User: A phenylalanine sits in a loop of my target, a glutaredoxin domain-containing protein from Bdelloidea, and a nanobody is modelled against it.

Target sequence: MSGSTKNFVNNKVSARRIMVFGKSKDPDSHQVKQILEQYLLPKDSYEWIDIETRQDCKQMENYFRTLCFTDRRQTPYIFIDQLYFGSLFELNLSHKDGSLKNVLLK

Starting nanobody: QVQLVESGGGSVQAGGSLRLSCAASGQTSSILAIGWFRQAPGKEREGVAALWIGYSRLYYADSVKGRFTVSLDNAKNTVYLQMNSLKPEDTALYYCAAVLLERDSSGKKQIQIYWGQGTQVTVSA

Predicted starting complex, target first:
């Protein structure tokens, strides 16, 4: 049972309005970081966590499959207002159509 | 806390259809997401279909896209999984699951996941 990993994820998702779990060597994670940086988000409302070198990385990814109802094993995992928003595809689509600003800057 | 009760499972021939229901009761206003997982013998439990309520976003596993439809009846607090063009590979125990944002014993809001007991779907060739 990965109780500490689950608690860590749940605490972070609950504590930050915009919470991203990514990997520094993952191009999709990098691109999501670059997109989000354009919005000048308040420091207290946005957090990026690199999971790649964590001891519990595999357990965390297994938990994301459950929490997000997905078989996807690819970073990044983006949570906004405790809701699973998606990954690069969903964020970039909302960025390009202009709707992401409204989601991020409430 | 919520309770999730699945129904509608059964046996059907390949190509057939079934509709699963998951009735939610309790603190249903706290649900962030609700949907379906399945587990076949000897395999890992996998996500099938889900609805993320705040974004009205639907998710479908690639293996079921175009064949399965998830929907929600808010008045009945019931999520449905319409399963069409069923294949023997869809044979599994199907679980309803919900993700909630709830206060724990110390009053802090936390993500919690609740599961139903499961309903069996068997698809014969």

How do they meet?

Advisor: That residue is the target's Phe69, surrounded by the binder's Ala33, Phe37, Ala50, Trp52, Tyr59, Ala97 and Val99. The binder's CDR2 also covers the target strand around Leu83 and Phe85, while CDR3 reaches the helix carrying Asn10 and Asn11. Numbering is sequential along each chain, not an antibody scheme. All structures and outcomes here are computed predictions, so real binding may differ.

User: With the start as the parent sequence, what does p.Gly54Val + p.Tyr59Phe in CDR2 do?

Advisor: The pair is predicted to weaken binding. Val54 rests on the target's Leu83, but Phe59 leaves the target's Phe69 and Thr70 for Tyr84 and Glu90. Without a hydroxyl, it also loses the hydrogen bond to the target's Asp71 backbone. That may be the cost, though the substitutions are not separated.

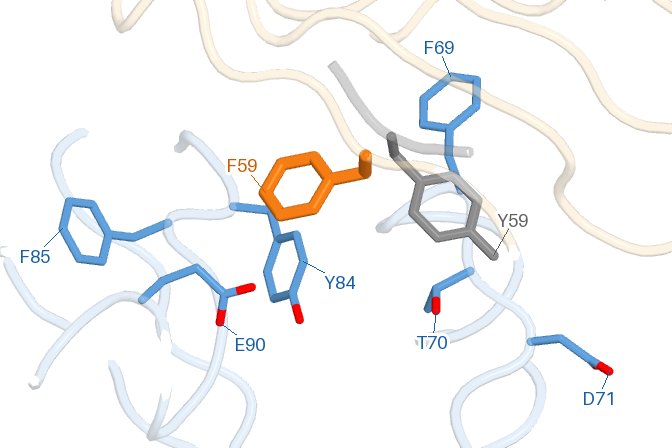
The p.Tyr59Phe site near Phe69, Thr70 and Asp71, with the old side chain gray, the new one orange and target residues blue. Dashes in these pictures mark polar contacts in a single prediction; the text goes by what most predictions agree on, which may be fewer bonds.

User: What about p.Gly54Trp + p.Gln110Glu?

Advisor: It ranks far lower, and no reliable complex emerges. In the parent sequence, Gly54 grazes the target's Leu83, and Gln110 in CDR3 hydrogen-bonds to the target's Asn11. The added bulk or the new charge could be responsible.

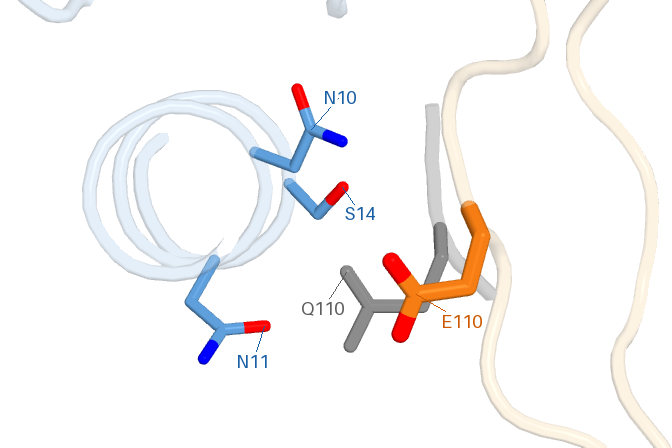
The p.Gln110Glu site with the target's Asn10, Asn11 and Ser14.

User: And p.Ala33Ser + p.Trp52Tyr + p.Gly54Lys + p.Leu101Arg?

Advisor: Computed binding goes up, making this the parent sequence. Ser33 in CDR1 stays against the target's Phe69. Tyr52 covers less surface than tryptophan but hydrogen-bonds to the target's Cys68 backbone. Lys54 forms a salt bridge with the target's Asp81, despite the target's Lys106 nearby. In CDR3, Arg101 adds hydrogen bonds to the target's Gln82 and Asp81 backbone, where leucine only packed. Better polar pairing plausibly helps, but no single substitution can take the credit.

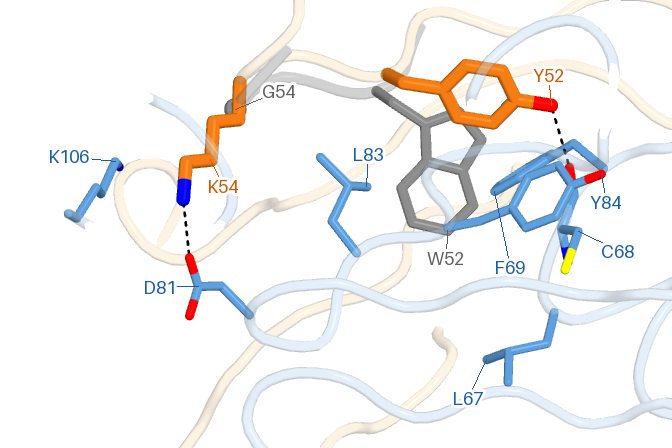
The p.Trp52Tyr and p.Gly54Lys sites with the target's Cys68, Asp81, Leu83 and Tyr84.

User: How does p.Ser33Pro + p.Gly35Leu + p.Tyr55Gly + p.Ile111Val fare?

Advisor: It is far inferior by the score, with no dependable binding mode. Proline and leucine might distort or crowd the space around the target's Phe69. Glycine removes a ring lying on the target's Leu83 and Phe85, and valine shortens a side chain touching the target's Val13 and Leu67. Any of these could matter.

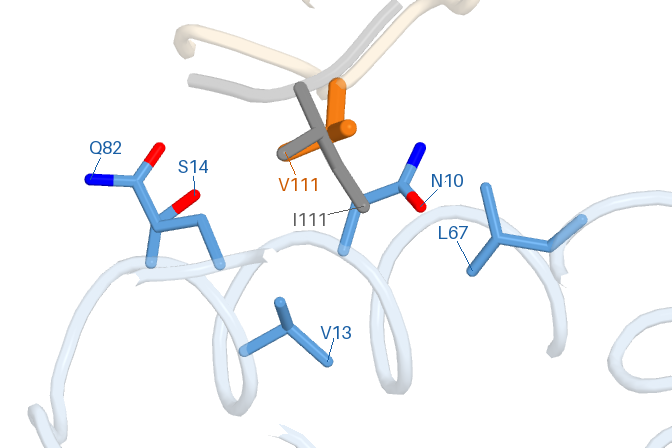
The p.Ile111Val site with the target's Asn10, Val13, Leu67 and Gln82.

User: What happens with p.Ala50Leu alone?

Advisor: This is computed to be strongly unfavorable, and the model cannot place the binder with confidence. Ala50 in CDR2 sits directly against the target's Phe69. Leucine probably fills space that the ring needs, so a larger hydrophobic group need not suit a hydrophobic partner.

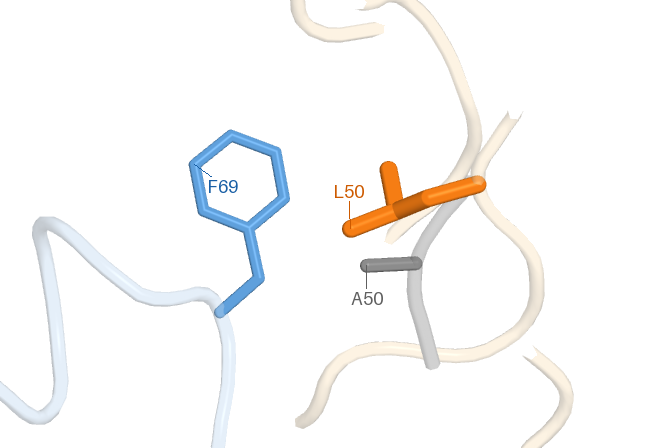
The p.Ala50Leu site beside the target's Phe69.

User: And p.Ile34Val in CDR1?

Advisor: The ranking is essentially unchanged, and the parent sequence stays. Either side chain only brushes the target's Phe69, so a methyl group here seems to matter little. The binder's Gln110 loses a hydrogen bond to the target's Ser14 without evident cost.

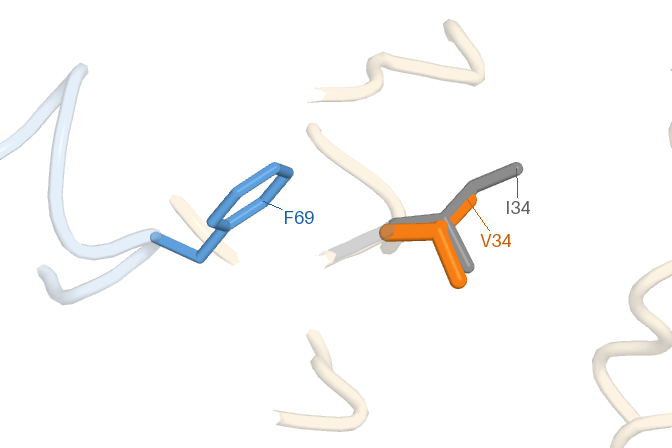
The p.Ile34Val site near the target's Phe69.

User: What does p.Leu32Phe do in the same loop?

Advisor: It ranks lower. Leucine lies against the target's Gln82, whereas phenylalanine moves onto the target's Leu83. The binder's Tyr52 loses its contact with Leu83, and Arg101 its bond to the target's Asp81 backbone. Despite new polar contacts elsewhere, the rigid ring may unsettle its neighbours.

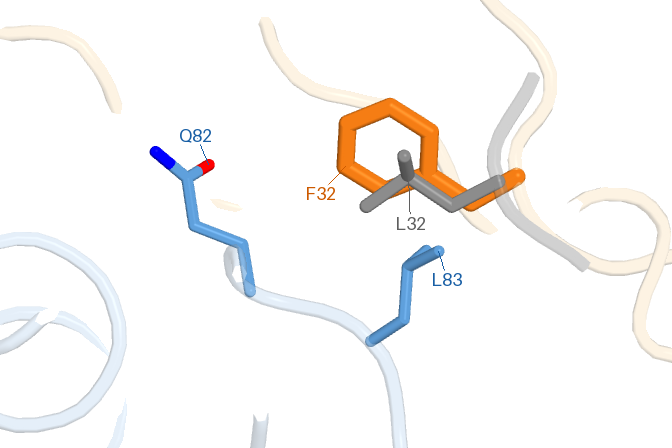
The p.Leu32Phe site with the target's Gln82 and Leu83.

User: How about p.Tyr52Phe + p.Arg57Ser + p.Gln110Ile + p.Ile111Val?

Advisor: Computed binding goes down sharply. Phe52 touches the target's Phe69 but lacks the hydrogen bond to the target's Cys68, and Ser57 loses arginine's bond to the target's Phe85 backbone. Ile110 hardly reaches the target helix, while Val111 keeps backbone bonding but loses packing on the target's Val13 and Leu67. The losses are too widespread to blame on one substitution.

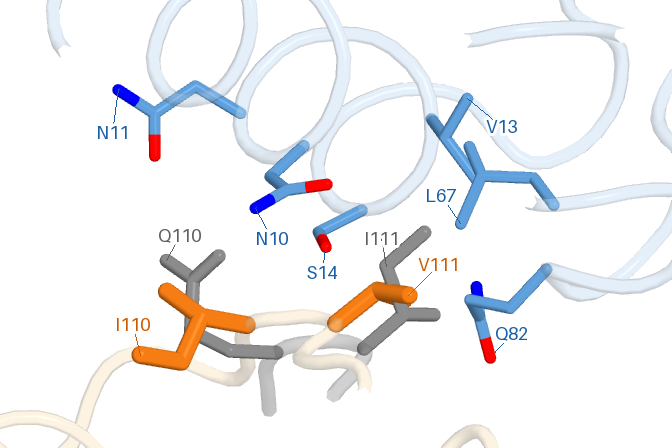
The p.Ile111Val and p.Gln110Ile sites with the target's Asn10, Asn11, Val13 and Ser14.

User: And p.Gly35Arg + p.Tyr52Phe + p.Tyr55Ser + p.Ile113Leu?

Advisor: The set is predicted to weaken binding greatly, leaving no trustworthy pose. Arginine puts a long, charged chain near the target's Phe69. Position 52 loses its hydroxyl, position 55 loses its ring, and leucine reshapes a CDR3 contact with the target's Tyr63 and Leu67. Their separate effects are unknown.

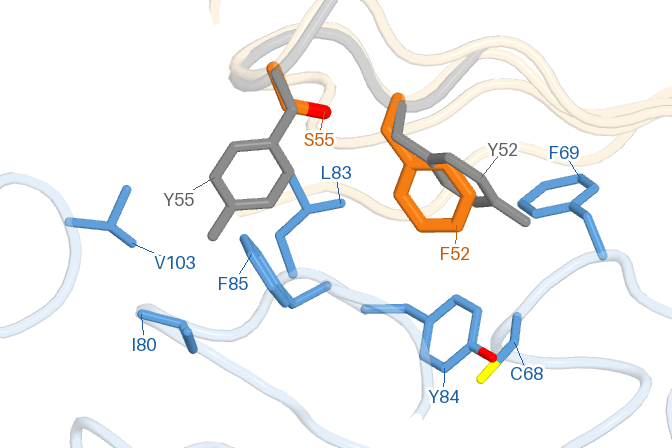
The p.Tyr52Phe and p.Tyr55Ser sites, overlaid on the parent sequence's pose, with the target's Cys68, Leu83 and Phe85.

User: What about p.Glu102Asp + p.Gln110Ile in CDR3?

Advisor: This pair is superior by the score and becomes the parent sequence. Ile110 exchanges glutamine's hydrogen bond to the target's Ser14 for packing on the target's Asn10 and Asn11, and the binder's Lys108 now bonds to Asn11. Even polar residues offer surface for an aliphatic group to cover. Position 102 has no lasting target contact before or after, though it could influence the loop's shape.

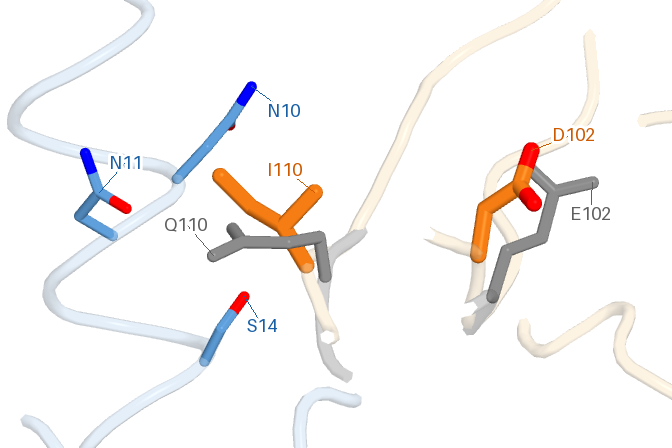
The p.Gln110Ile and p.Glu102Asp sites with the target's Asn10, Asn11 and Ser14.

User: What does p.Arg101Ser do?

Advisor: Computed binding holds about level, so Arg101 is kept. Serine still hydrogen-bonds to the target's Gln82 but loses the bond to the target's Asp81 backbone, while the binder's Ile113 gains packing on the target's Tyr63 and Leu67. Arginine's length and charge appear dispensable here.

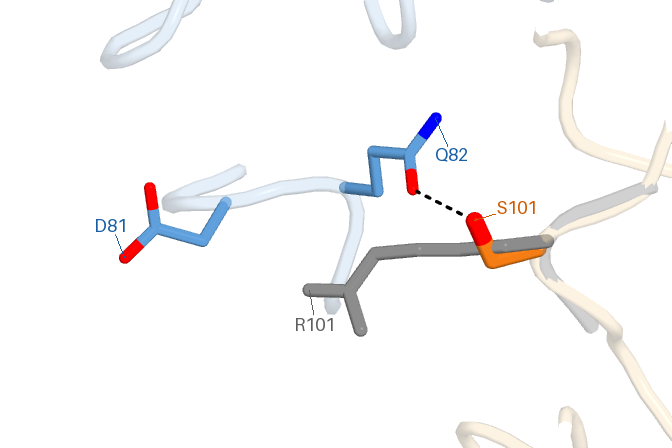
The p.Arg101Ser site with the target's Asp81 and Gln82.

User: And p.Ser33Asn + p.Tyr52Asn + p.Arg101Gln + p.Ile110Tyr?

Advisor: That combination ranks much lower. Asn33 still meets the target's Phe69, and Gln101 still bonds to the target's Gln82. Asn52 bonds to the target's Tyr84 backbone instead of Cys68, and Tyr110 gives up packing on the target's Asn10 and Asn11. Since position 101 tolerates serine, the changes at 52 and 110 are likelier suspects.

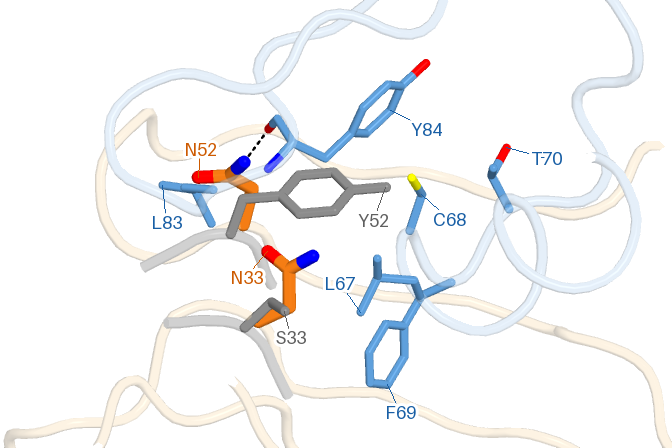
The p.Tyr52Asn and p.Ser33Asn sites with the target's Cys68, Phe69, Leu83 and Tyr84.

User: How does p.Gly35Arg + p.Lys109Pro compare?

Advisor: It is computed to be highly unfavorable, with no credible docking. Every variant that enlarges Gly35 behaves this way, suggesting little room near the target's Phe69, although each carries other substitutions. Lys109 only skims the target's Ser14, but proline could bend CDR3.

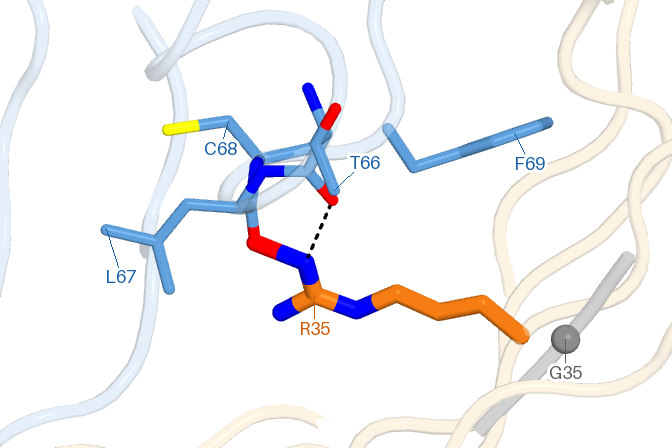
The p.Gly35Arg site with the target's Thr66, Leu67, Cys68 and Phe69.

User: What about p.Ser33Arg?

Advisor: It ranks about the same, and serine stays. Arginine keeps the contact with the target's Phe69, adds packing on the target's Cys68 and bonds to the target's Leu67 backbone. Meanwhile, the binder's Lys54 loses its salt bridge with the target's Asp81. A long, flexible chain apparently fits, with gains and losses cancelling.

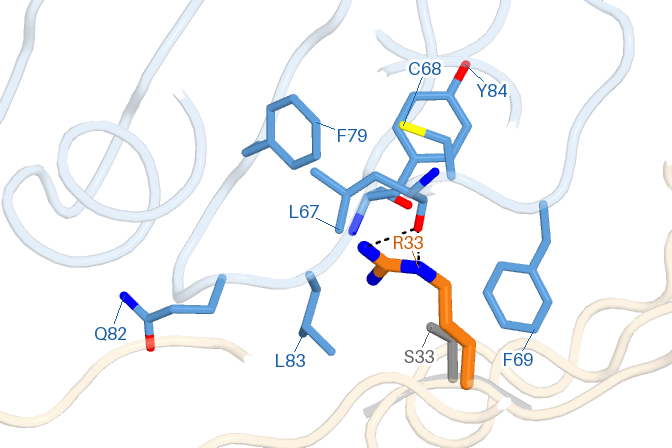
The p.Ser33Arg site with the target's Leu67, Cys68 and Phe69.

User: And p.Leu32Ile?

Advisor: No clear change in binding is predicted, so leucine remains. Isoleucine retains the contact with the target's Gln82 and also reaches the target's Leu83. Alongside the phenylalanine result, this suggests that a medium aliphatic side chain suits the position.

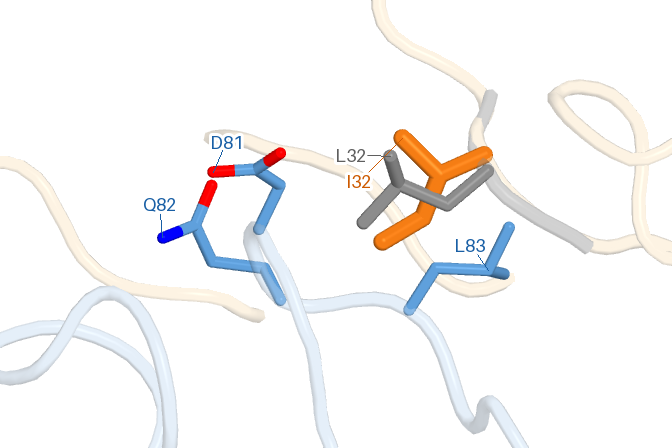
The p.Leu32Ile site with the target's Asp81, Gln82 and Leu83.

User: What does p.Ser33Asp + p.Val99Ile do?

Advisor: The pair is inferior by the score. Asp33 still touches the target's Phe69, and Ile99 in CDR3 touches the target's Leu67 and Phe69 as valine does. However, the binder's Tyr52 and Tyr55 both lose contact with the target's Leu83. A carboxylate beside the ring, or extra bulk at 99, may shift the fit.

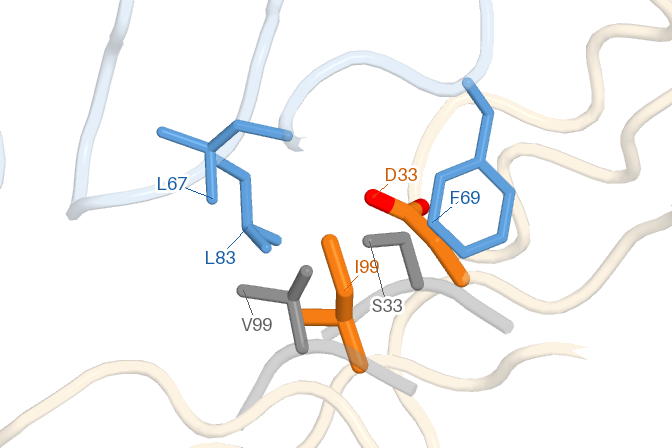
The p.Val99Ile and p.Ser33Asp sites with the target's Leu67, Phe69 and Leu83.

User: And p.Tyr55Trp in CDR2?

Advisor: This substitution is predicted to strengthen binding and is carried forward. Tyrosine lies on the target's Leu83 and Phe85. Tryptophan keeps those contacts, extends to the target's Ile80 and Val103, and hydrogen-bonds to the target's Tyr84 backbone. Its broader ring probably covers this hydrophobic patch more fully, with the indole NH available as a donor.

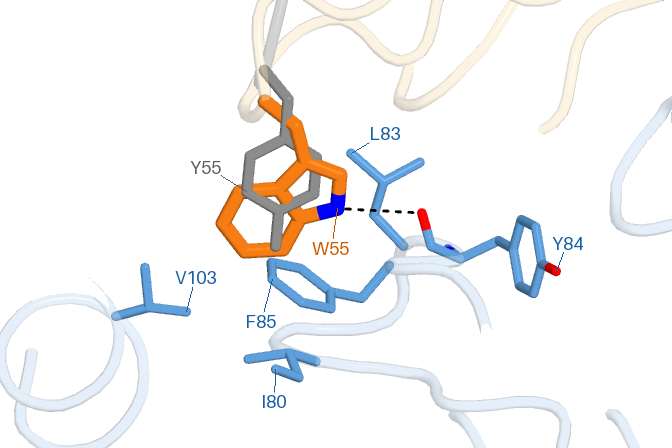
The p.Tyr55Trp site with the target's Ile80, Leu83, Tyr84, Phe85 and Val103.

User: Which design is best overall?

Advisor: The one from that round, which ranks far higher than the start and has a confidently predicted interface. It carries p.Ala33Ser + p.Trp52Tyr + p.Gly54Lys + p.Tyr55Trp + p.Leu101Arg + p.Glu102Asp + p.Gln110Ile.

Final nanobody: QVQLVESGGGSVQAGGSLRLSCAASGQTSSILSIGWFRQAPGKEREGVAALYIKWSRLYYADSVKGRFTVSLDNAKNTVYLQMNSLKPEDTALYYCAAVLRDRDSSGKKIIQIYWGQGTQVTVSA

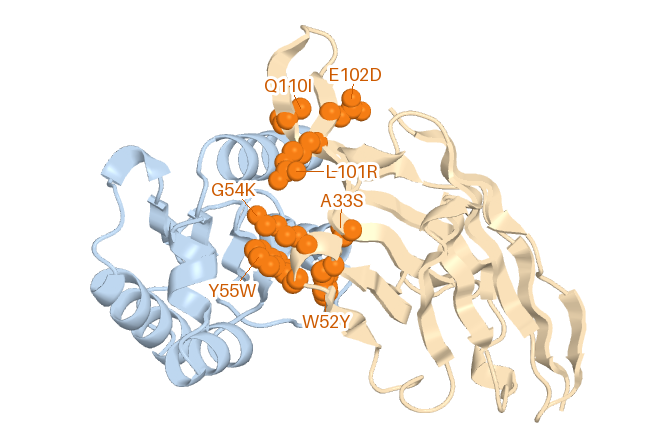
The final complex, with the target pale blue, the binder pale orange and side chains that differ from the start as orange spheres.

User: What does this target want from a binder?

Advisor: The predictions favor a pocket for the target's Phe69, with the binder's small Ala50 and probably Gly35 leaving room, and Phe37, Tyr59, Ala97 and Val99 lining it. They also favor tryptophan at binder position 55, over the target's Ile80, Leu83, Phe85 and Val103, the only improvement traced to a single substitution.

With less certainty, they favor tyrosines at binder positions 52 and 59 bonding to the target's loop and adjoining helix, Lys54 facing the target's Asp81, and Arg57 reaching the target's Phe85 backbone. Isoleucines at binder positions 110 and 111 suit the target helix around Asn10. Binder position 32 takes leucine or isoleucine, while 33 and 101 accept serine or arginine.

The predictions argue against leucine at binder position 50 and phenylalanine at 32. From combined substitutions, they also caution against bulk at 35, acid at 33, loss of either tyrosine hydroxyl, and a small residue at 55.